Phe7 is the residue to notice first on this target: a broad, greasy aromatic ring on a helix, with Val6 beside it in sequence and the positively charged Lys10 and Lys13 further along. A binder that settles here also meets a loop, Glu90, Tyr91 and Glu92, and a strand carrying Val94, Arg95 and Phe96. So the site mixes oily patches with charges of both signs, and a binder has to answer each in kind.

The target is a PAS domain S-box-containing protein from Marinilabiliaceae, and the binder is a small helical protein. Every structure and every change in binding described here is computed; none has been measured in a laboratory.

Target sequence: MGRINVFRTKEIKELIEANPQKAQFIIDEERELGICVTDEKGNYVHVNERYNEIYGYLPGELLGKHFTVVVPAENHGKLQSAHDMFIKNEYEIVRFWDVVRKSGETIQIQAAAAFFNNILAGKGQGTRRKVTFAYYEG

Starting binder sequence: KKFSKSDFIDTMLKMIKEGEIDADSVDAEDDDDLFEVMFKVLKKLGLVKSEEEAKKRDEDQKEFIKVIIRQVLEYARSQ

In the starting model, the binder touches the target mainly through its first loop, helix 1 and helix 4. Each candidate below changes two binder residues in the parent sequence, which is the best design so far. Try to predict each answer before reading on.

Take Phe64→Leu + Gln71→Tyr, both on helix 4. In the parent sequence, Phe64 rests on the target's Glu92, Ile93 and Val94. Gln71 lies against the target's Arg3 and Val6, and its side chain hydrogen-bonds to the backbone of Ile4 and Val6. Is this candidate predicted to bind the target more weakly than the parent sequence, or more strongly?

Result: Weaker, most likely, and by a large margin. The parent sequence stays. The model no longer places the binder reliably, so there are no new contacts to read. Tyr lacks the amide group of Gln, which may cost the hydrogen bonds at position 71, but the two mutations cannot be separated.

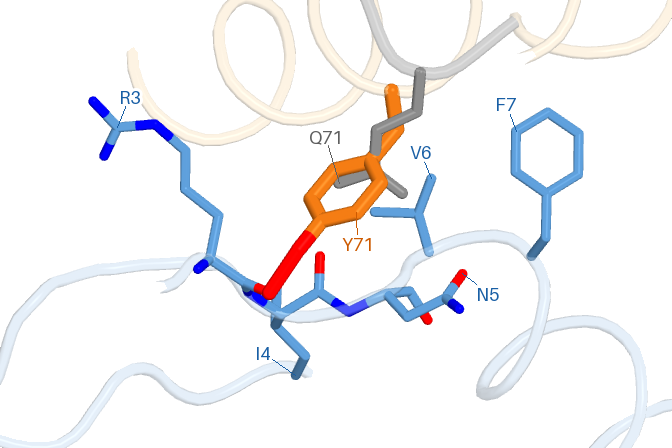
Gln71→Tyr on the binder, old side chain gray and new one orange, with the target's Arg3, Ile4, Asn5, Val6 and Phe7 in blue. In every panel, a dashed line is a polar contact in that particular model; a bond that most other predictions lack is treated as absent in the text.

The next candidate is Leu13→Tyr + Asp58→Gln. Leu13, on helix 1, only grazes the target's Phe7. Asp58, in a loop, hydrogen-bonds to the target's Tyr91 and rests against it. Assess whether this candidate is likely to gain or lose affinity for the target.

Result: Likely to lose affinity, and a lot of it. The parent sequence is kept. Again the predicted complex is too uncertain to show what either new side chain does. Gln is polar but uncharged, so Asp58's negative charge is gone; whether that or the bulkier Tyr13 matters more is open.

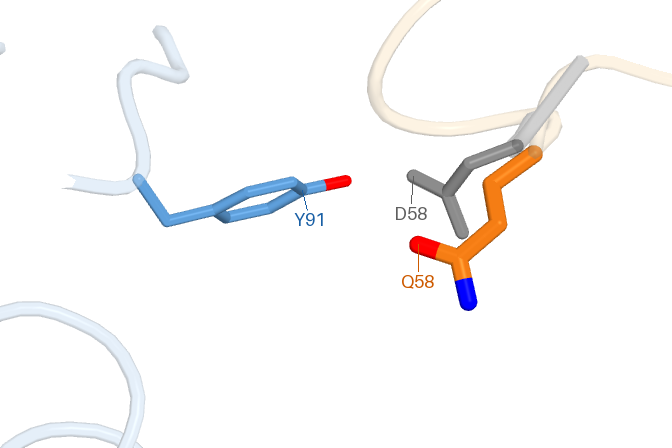
Asp58→Gln on the binder, laid onto the earlier design's pose, beside the target's Tyr91.

Now consider Asp58→Ser + Val72→Phe. Asp58 has the same contacts with the target's Tyr91 as before. Val72, on helix 4, sits against the target's Phe7, so the second mutation offers a ring to a ring. What does the pair do to the binder's predicted affinity?

Result: It lowers it, severely. The parent sequence remains in place. The model gives no dependable position for this binder on the target, so the contacts cannot explain the drop. One possibility is that Phe is simply too large for the space Val72 fills.

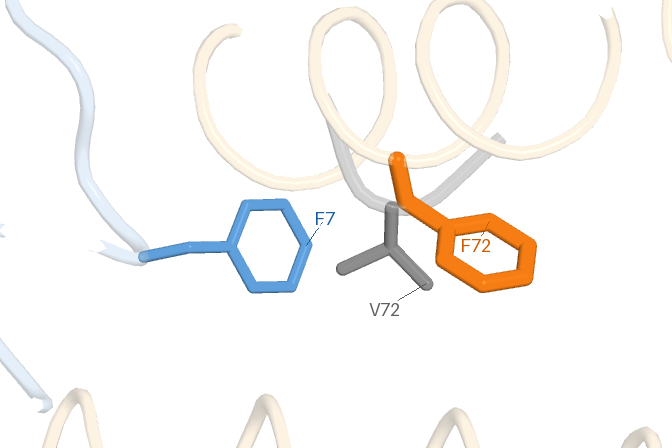
Val72→Phe on the binder, facing the target's Phe7.

Here is Ile9→Trp + Asp58→Glu. Ile9, on helix 1, nestles against the target's Val6, Phe7 and Lys10. Asp58 still engages the target's Tyr91, and Glu would keep its charge on a longer side chain. Could I trouble you to assess whether the pair makes this a better or a worse binder?

Result: A worse binder by prediction, and far worse. The parent sequence does not change. No trustworthy arrangement of the complex emerges, so neither mutation can be singled out. Trp is much bulkier than Ile, and crowding at position 9 is a reasonable suspicion, no more.

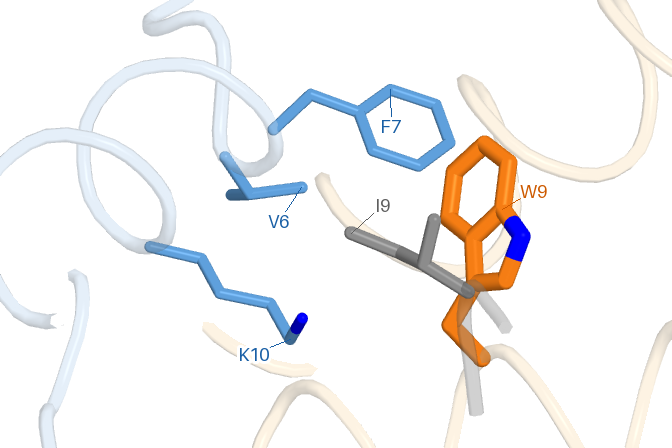
Ile9→Trp on the binder, with the target's Val6, Phe7 and Lys10.

Try Lys5→Phe + Tyr75→Lys. Lys5, on helix 1, lies against the target's Val6 and Lys10 and hydrogen-bonds to Thr9, while its backbone hydrogen-bonds to Glu92. Tyr75, on helix 4, rests on the target's Phe7. Is this swap expected to be affinity-enhancing or affinity-reducing?

Result: Expected to be enhancing, by a large margin. This candidate becomes the new parent sequence. Phe5 now touches the target's Thr9, Lys10, Lys13, Glu92, Val94 and Ala112, and its backbone bond to Glu92 survives. Lys75 still lies on Phe7. Elsewhere, the side chain of Lys2 gains a hydrogen bond to the backbone of the target's Asn89. The likely benefit is the nonpolar surface Phe5 adds, though Lys75 arrived with it and may share the credit.

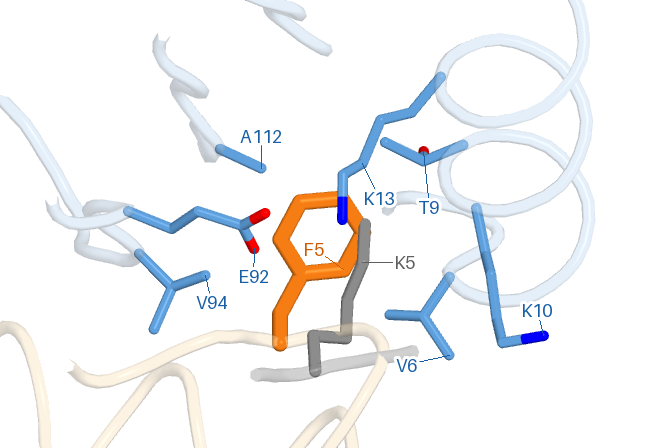
Lys5→Phe on the binder, among the target's Val6, Thr9, Lys10, Lys13, Glu92, Val94 and Ala112.

From this new parent sequence comes Ser6→Asn + Glu74→Asp. Ser6, on helix 1, touches the target's Lys10 and hydrogen-bonds to Lys13. Glu74, on helix 4, forms a salt bridge with the target's Arg3. Is the candidate predicted to be a weaker binder than the parent sequence, or a stronger one?

Result: Weaker, most likely, by a clear margin. The parent sequence holds its place. Asn6 lies against both lysines but no longer hydrogen-bonds to Lys13, and Asp74 has no lasting contact with the target. Asp carries the same charge as Glu on a shorter side chain, so it probably cannot reach Arg3 as well.

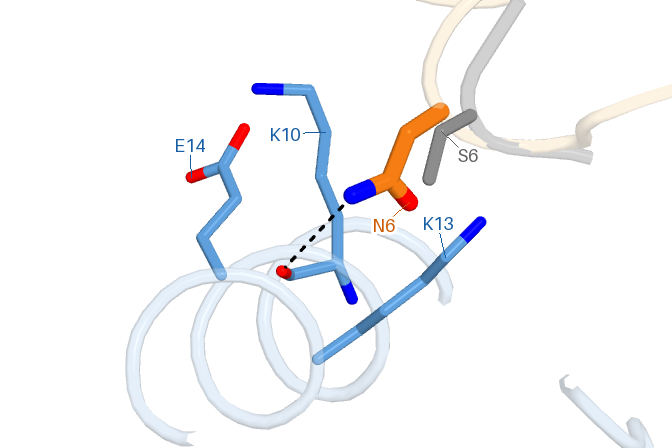
Ser6→Asn on the binder, near the target's Lys10, Lys13 and Glu14.

Next, Phe5→Ile + Lys75→Tyr. In the parent sequence, Phe5 spreads over the target's Thr9, Lys10, Lys13, Glu92, Val94 and Ala112, and Lys75 lies on Phe7. The second mutation restores the starting residue. Assess whether the candidate is likely to gain or lose affinity.

Result: Likely to lose affinity, plainly so. Phe5 and Lys75 stay in the parent sequence. Ile5 keeps the backbone hydrogen bond to the target's Glu92 but none of the side-chain packing, while Tyr75 still rests on Phe7. Ile is greasy but smaller than Phe, which probably explains the lost coverage.

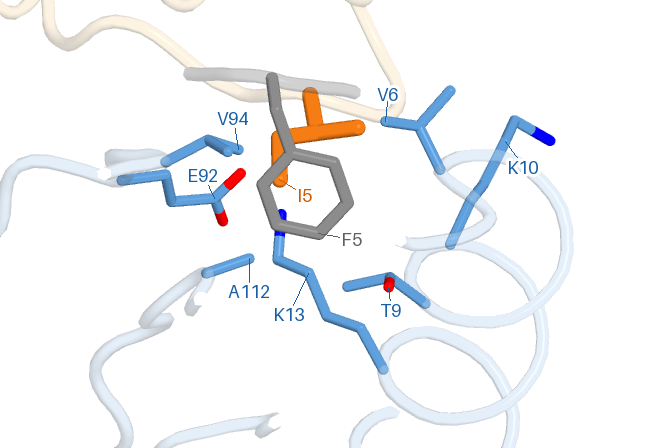
Phe5→Ile on the binder, with the target's Val6, Thr9, Lys10, Lys13, Glu92, Val94 and Ala112.

Consider Val72→Trp + Lys75→Ile. Both old residues sit on helix 4 and lie against the target's Phe7. One mutation adds a great deal of bulk; the other removes a charge. What does the pair do to the binder's predicted affinity?

Result: It lowers it, and steeply. The parent sequence is unchanged. The computed complex is not reliable enough to give contacts for Trp72 or Ile75. Excess size at position 72 may be to blame, but the loss of Lys75 cannot be ruled out.

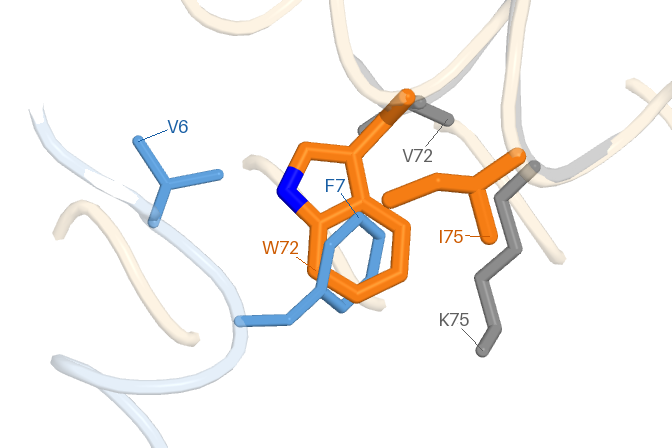
Val72→Trp and Lys75→Ile on the binder, laid onto the earlier design's pose, near the target's Val6 and Phe7.

The candidate Phe3→Leu + Ser4→Gly alters the loop before helix 1. Phe3 lies against the target's Val94 and shares a backbone-to-backbone hydrogen bond with Glu92. Ser4 touches Glu92 and hydrogen-bonds to it. Could I trouble you to say whether this makes a better or a worse binder?

Result: A worse binder, according to the prediction, by a clear step. The parent sequence goes forward as it was. Leu3 and Gly4 both have only a faint brush with the target's Glu92. Gly has no side chain to offer a hydrogen bond, a likely part of the loss, although Leu3 gives up contacts too.

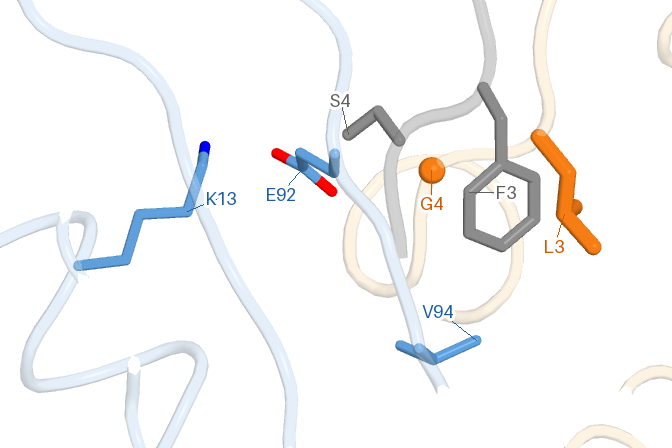
Phe3→Leu and Ser4→Gly on the binder, by the target's Lys13, Glu92 and Val94.

Look at Lys2→Leu + Phe64→Lys. The side chain of Lys2 hydrogen-bonds to the backbone of the target's Asn89 and lies near Tyr91. In this parent sequence Phe64 covers more than it did at the start: the target's Ile4, Val94, Arg95, Phe96, Gln110 and Ala111. Is the pair expected to be affinity-enhancing or affinity-reducing?

Result: Expected to be reducing, strongly. Both old residues are retained. Leu2 makes only marginal contact with the 89 to 91 loop, and Lys64 reaches just Val94 and Arg95. Lys64 also puts a positive charge beside the target's positive Arg95, which probably does not help.

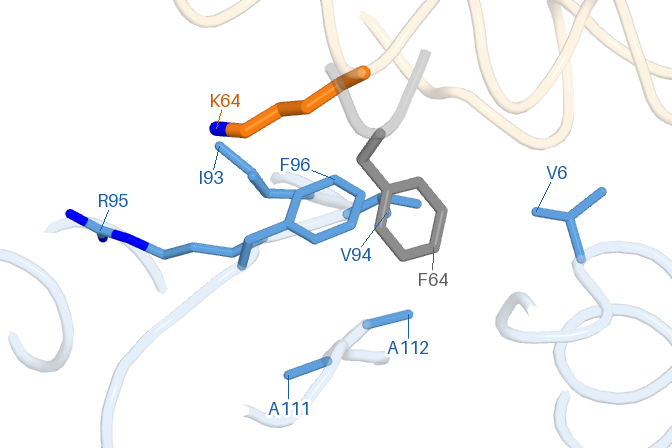
Phe64→Lys on the binder, surrounded by the target's Val6, Ile93, Val94, Arg95, Phe96, Ala111 and Ala112.

Now Gln71→Ala + Glu74→Tyr. Gln71 still touches the target's Arg3 and Val6 and hydrogen-bonds to the backbone of Ile4 and Val6. Glu74 still pairs with Arg3. Does the prediction make this candidate a weaker binder than the parent sequence, or a stronger one?

Result: Weaker, most likely, and much weaker. The parent sequence carries on. Ala71 only skims the target's Val6 and Phe7, and Tyr74 finds no stable partner. Ala cannot form Gln's side-chain hydrogen bonds and Tyr lacks Glu's charge, so the polar links to this end of the target are probably what is missed.

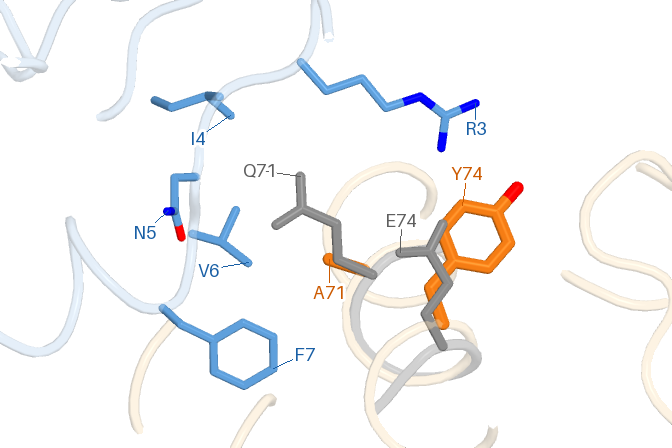
Gln71→Ala and Glu74→Tyr on the binder, near the target's Arg3, Ile4, Asn5, Val6 and Phe7.

Phe5→Met + Asp58→Pro comes next. Phe5 has its broad set of target contacts, from Thr9 to Ala112. Asp58 now forms a salt bridge with the target's Arg95, rather than the hydrogen bond to Tyr91 seen at the start. Assess whether the candidate is likely to gain or lose affinity.

Result: Likely to lose affinity, by a plain margin. The parent sequence is kept. Met5 touches the target's Val6, Thr9 and Lys10 and keeps the backbone bond to Glu92, but loses Lys13, Val94 and Ala112. Pro58 has no steady contact. Pro has no charge to pair with Arg95, so that salt bridge is lost; its share of the drop is unknown.

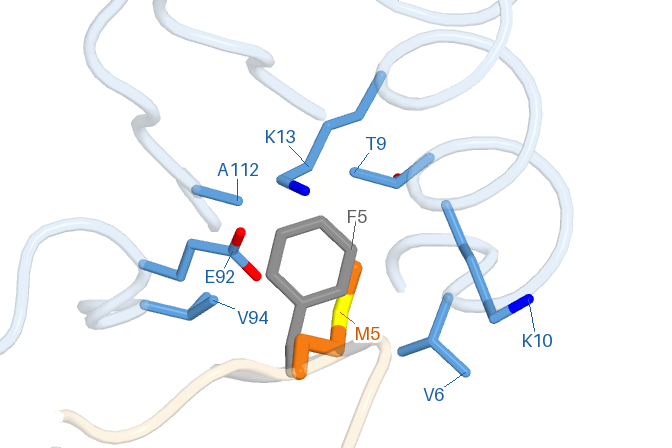
Phe5→Met on the binder, with the target's Val6, Thr9, Lys10, Lys13, Glu92, Val94 and Ala112.

In Phe64→Ile + Ile65→Val, both mutations sit on helix 4. Phe64 spans the target's surface from Ile4 and Val94 to Ala111, whereas Ile65 scarcely meets Val94. What does the pair do to the binder's predicted affinity?

Result: It lowers it clearly. Phe64 and Ile65 remain in the parent sequence. Ile64 still covers the target's Val94, Arg95 and Phe96 but loses Ile4, Gln110 and Ala111; Val65 has no steady contact. The smaller side chain at 64 is the likelier cause, since position 65 had little to lose.

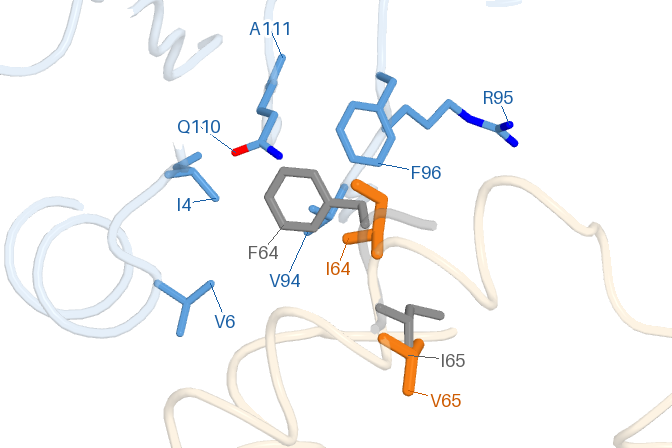
Phe64→Ile and Ile65→Val on the binder, with the target's Ile4, Val6, Val94, Arg95, Phe96, Gln110 and Ala111.

Then there is Lys2→Arg + Phe64→His. Lys2 hydrogen-bonds to the backbone of the target's Asn89, and Phe64 fills its usual broad patch. Arg keeps the positive charge at position 2; His keeps an aromatic ring at 64. Could I trouble you to judge whether the result is a better or a worse binder?

Result: A worse binder, the prediction says, and plainly worse. The parent sequence survives. Arg2 lies against the target's Glu90 and Tyr91 but loses the hydrogen bond to Asn89. His64 touches only Val94 and Phe96. His is smaller and more polar than Phe, which may suit this largely nonpolar patch less well.

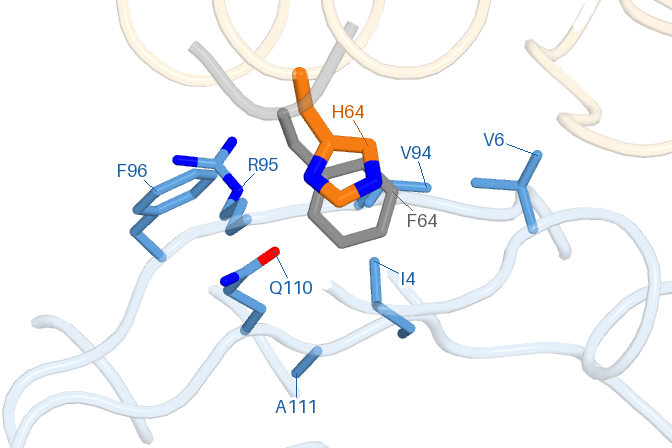
Phe64→His on the binder, with the target's Ile4, Val6, Val94, Arg95, Phe96, Gln110 and Ala111.

Ser50→Asp + Asp60→Glu is the next pair. Ser50 sits in a loop with no steady target contact. Asp60, on helix 4, lies against the target's Arg95 and forms a salt bridge with it. Is the pair expected to be affinity-enhancing or affinity-reducing?

Result: Expected to be enhancing, by a clear margin. Asp50 and Glu60 join the parent sequence. Asp50 still has no steady contact. Glu60 lies against the target's Arg95 and Phe96 and gains a backbone-to-backbone hydrogen bond with Phe96, though the salt bridge to Arg95 is no longer seen. Glu's extra length may help it cover both residues, but a contribution from Asp50 cannot be excluded.

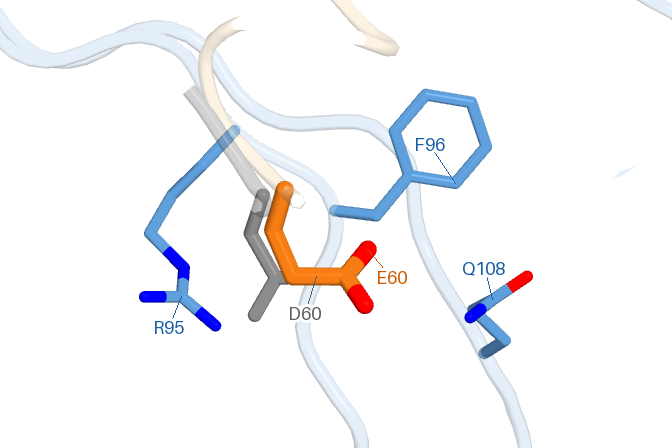
Asp60→Glu on the binder, beside the target's Arg95, Phe96 and Gln108.

With that parent sequence, consider Phe64→Leu + Val67→Ile. Phe64 still spans the target's Ile4, Val94, Arg95, Phe96, Gln110 and Ala111. Val67, also on helix 4, touches Phe96. Both replacements are greasy. Is the candidate expected to bind the target more weakly than the parent sequence, or more strongly?

Result: Weaker, most likely, by a wide margin. The parent sequence is retained. Leu64 keeps Val94, Arg95 and Phe96 but not the rest, while Ile67 adds the target's Arg3 to Phe96. Glu60 also loses its contact with Arg95 and its bond with Phe96. Leu lacks Phe's broad ring, a plausible reason for the narrower coverage.

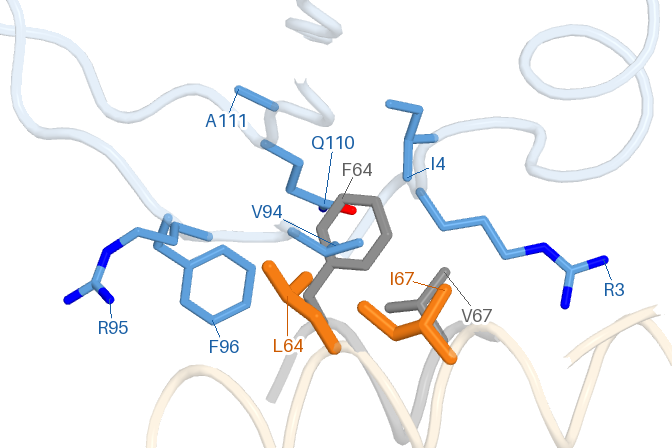
Phe64→Leu and Val67→Ile on the binder, with the target's Arg3, Ile4, Val94, Arg95, Phe96, Gln110 and Ala111.

The candidate Ser4→Ala + Leu13→Asn changes one loop residue and one on helix 1. Ser4 hydrogen-bonds to the target's Glu92; Leu13 just reaches Phe7. Assess whether the candidate is likely to gain or lose affinity.

Result: Likely to lose affinity, and heavily. Ser4 and Leu13 stay in the parent sequence. Ala4 barely meets Glu92, and Asn13 has the same slight contact with Phe7 as Leu had. Ala has no hydroxyl group, so the lost hydrogen bond probably matters, but these local contacts do not fully explain so large a fall.

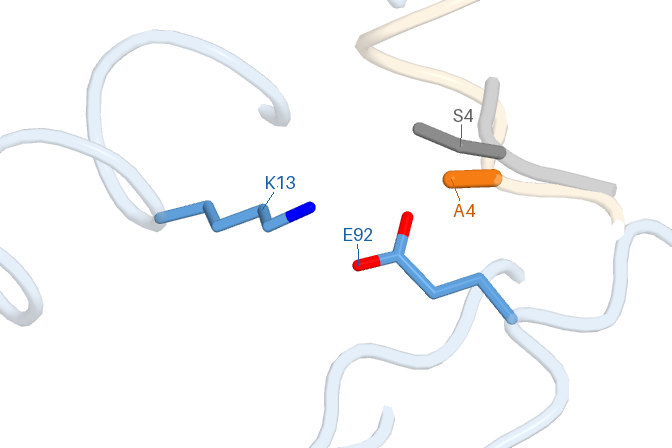
Ser4→Ala on the binder, near the target's Lys13 and Glu92.

Now Ile9→Arg + Glu60→Arg. Ile9 sits against the target's Val6, Phe7 and Lys10. Glu60 lies on Arg95 and Phe96. Both mutations bring in positive charge. What does the pair do to the binder's predicted affinity?

Result: It lowers it drastically. The parent sequence stands. The model finds no position for the binder that can be relied on. Each Arg would put positive charge near a positive target residue, Lys10 or Arg95, and repulsion is a likely contributor.

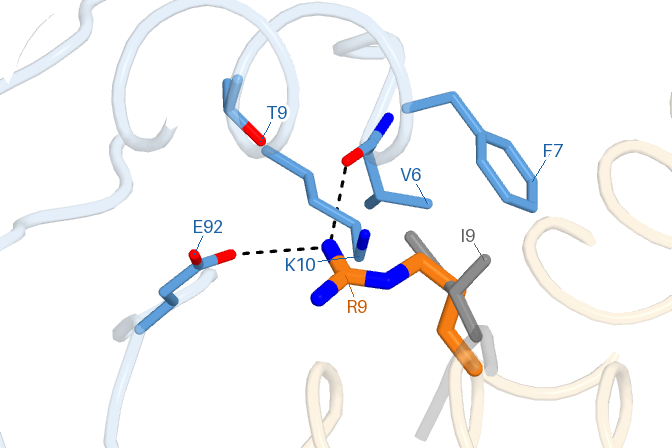
Ile9→Arg on the binder, with the target's Val6, Phe7, Thr9, Lys10 and Glu92.

Consider Phe64→Gln + Glu74→Gln, both on helix 4. Phe64 covers its wide, mostly nonpolar patch, and Glu74 holds the target's Arg3 in a salt bridge. Could I trouble you to assess whether this gives a better or a worse binder?

Result: A worse binder, by a large predicted margin. The parent sequence is kept. Gln64 hydrogen-bonds to the backbone of the target's Val94 and touches Val94 and Arg95, but the wider coverage is gone. Gln74 has no steady contact, most likely because it lacks the charge that paired with Arg3. A new salt bridge between Glu60 and Arg95 does not make up the difference.

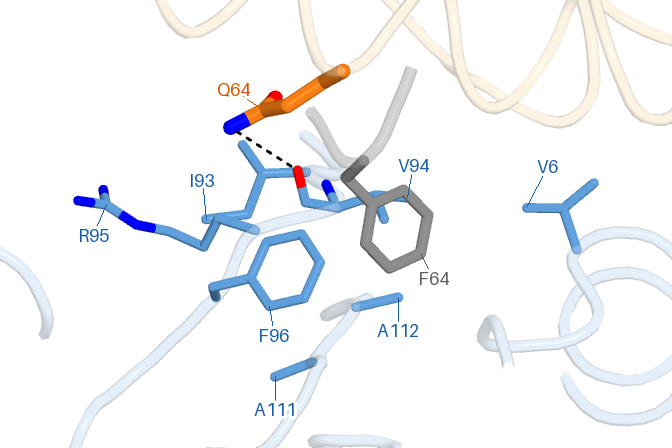
Phe64→Gln on the binder, with the target's Val6, Ile93, Val94, Arg95, Phe96, Ala111 and Ala112.

The best design overall is therefore the parent sequence carrying Lys5→Phe, Tyr75→Lys, Ser50→Asp and Asp60→Glu. Its predicted binding is far stronger than that of the starting binder, and its modelled interface is confident.

Final binder sequence: KKFSFSDFIDTMLKMIKEGEIDADSVDAEDDDDLFEVMFKVLKKLGLVKDEEEAKKRDEEQKEFIKVIIRQVLEKARSQ

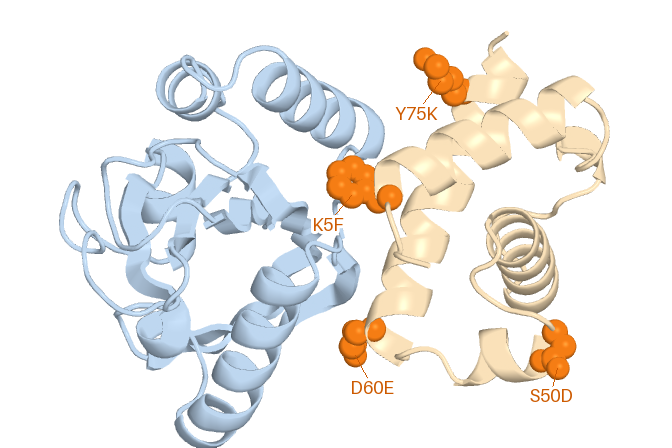
The whole final complex, target pale blue and binder pale orange, with the side chains that differ from the start shown as orange spheres.

What does this target want from a binder? The predictions favor large aromatic side chains at two positions. Phe5 serves the patch from the target's Thr9 to Ala112, and both Ile and Met cover less of it. Phe64 serves the patch around Val94, Arg95 and Phe96; Leu, Ile, His, Lys and Gln all appear in candidates predicted to be weaker. At positions 9 and 72, near the target's Phe7, the medium-sized Ile9 and Val72 are favored. Trp at either, Phe at 72 and Arg at 9 all occur in candidates that fare much worse.

Charge and hydrogen bonding matter around those patches. Glu74 suits the target's Arg3, and Asp, Tyr and Gln all lose that salt bridge. Gln71 supplies hydrogen bonds that Ala does not. An acidic residue suits position 60 beside Arg95, with Glu preferred to Asp in the one pair that tests it. Asp58 is best left alone, since Gln, Ser, Glu and Pro all come with predicted losses. In the first loop, keep Lys2, Phe3 and Ser4, which meet the target's Asn89 to Val94 stretch. Lys75 is favored too, though its own effect is never isolated.

Avoid shrinking the two key aromatics, crowding the helix near Phe7, or setting positive charge beside Lys10 or Arg95. Hold these lessons with some caution: every candidate changes two residues at once, so a pattern repeated with different partners, as at Phe64, is firmer guidance than any single result.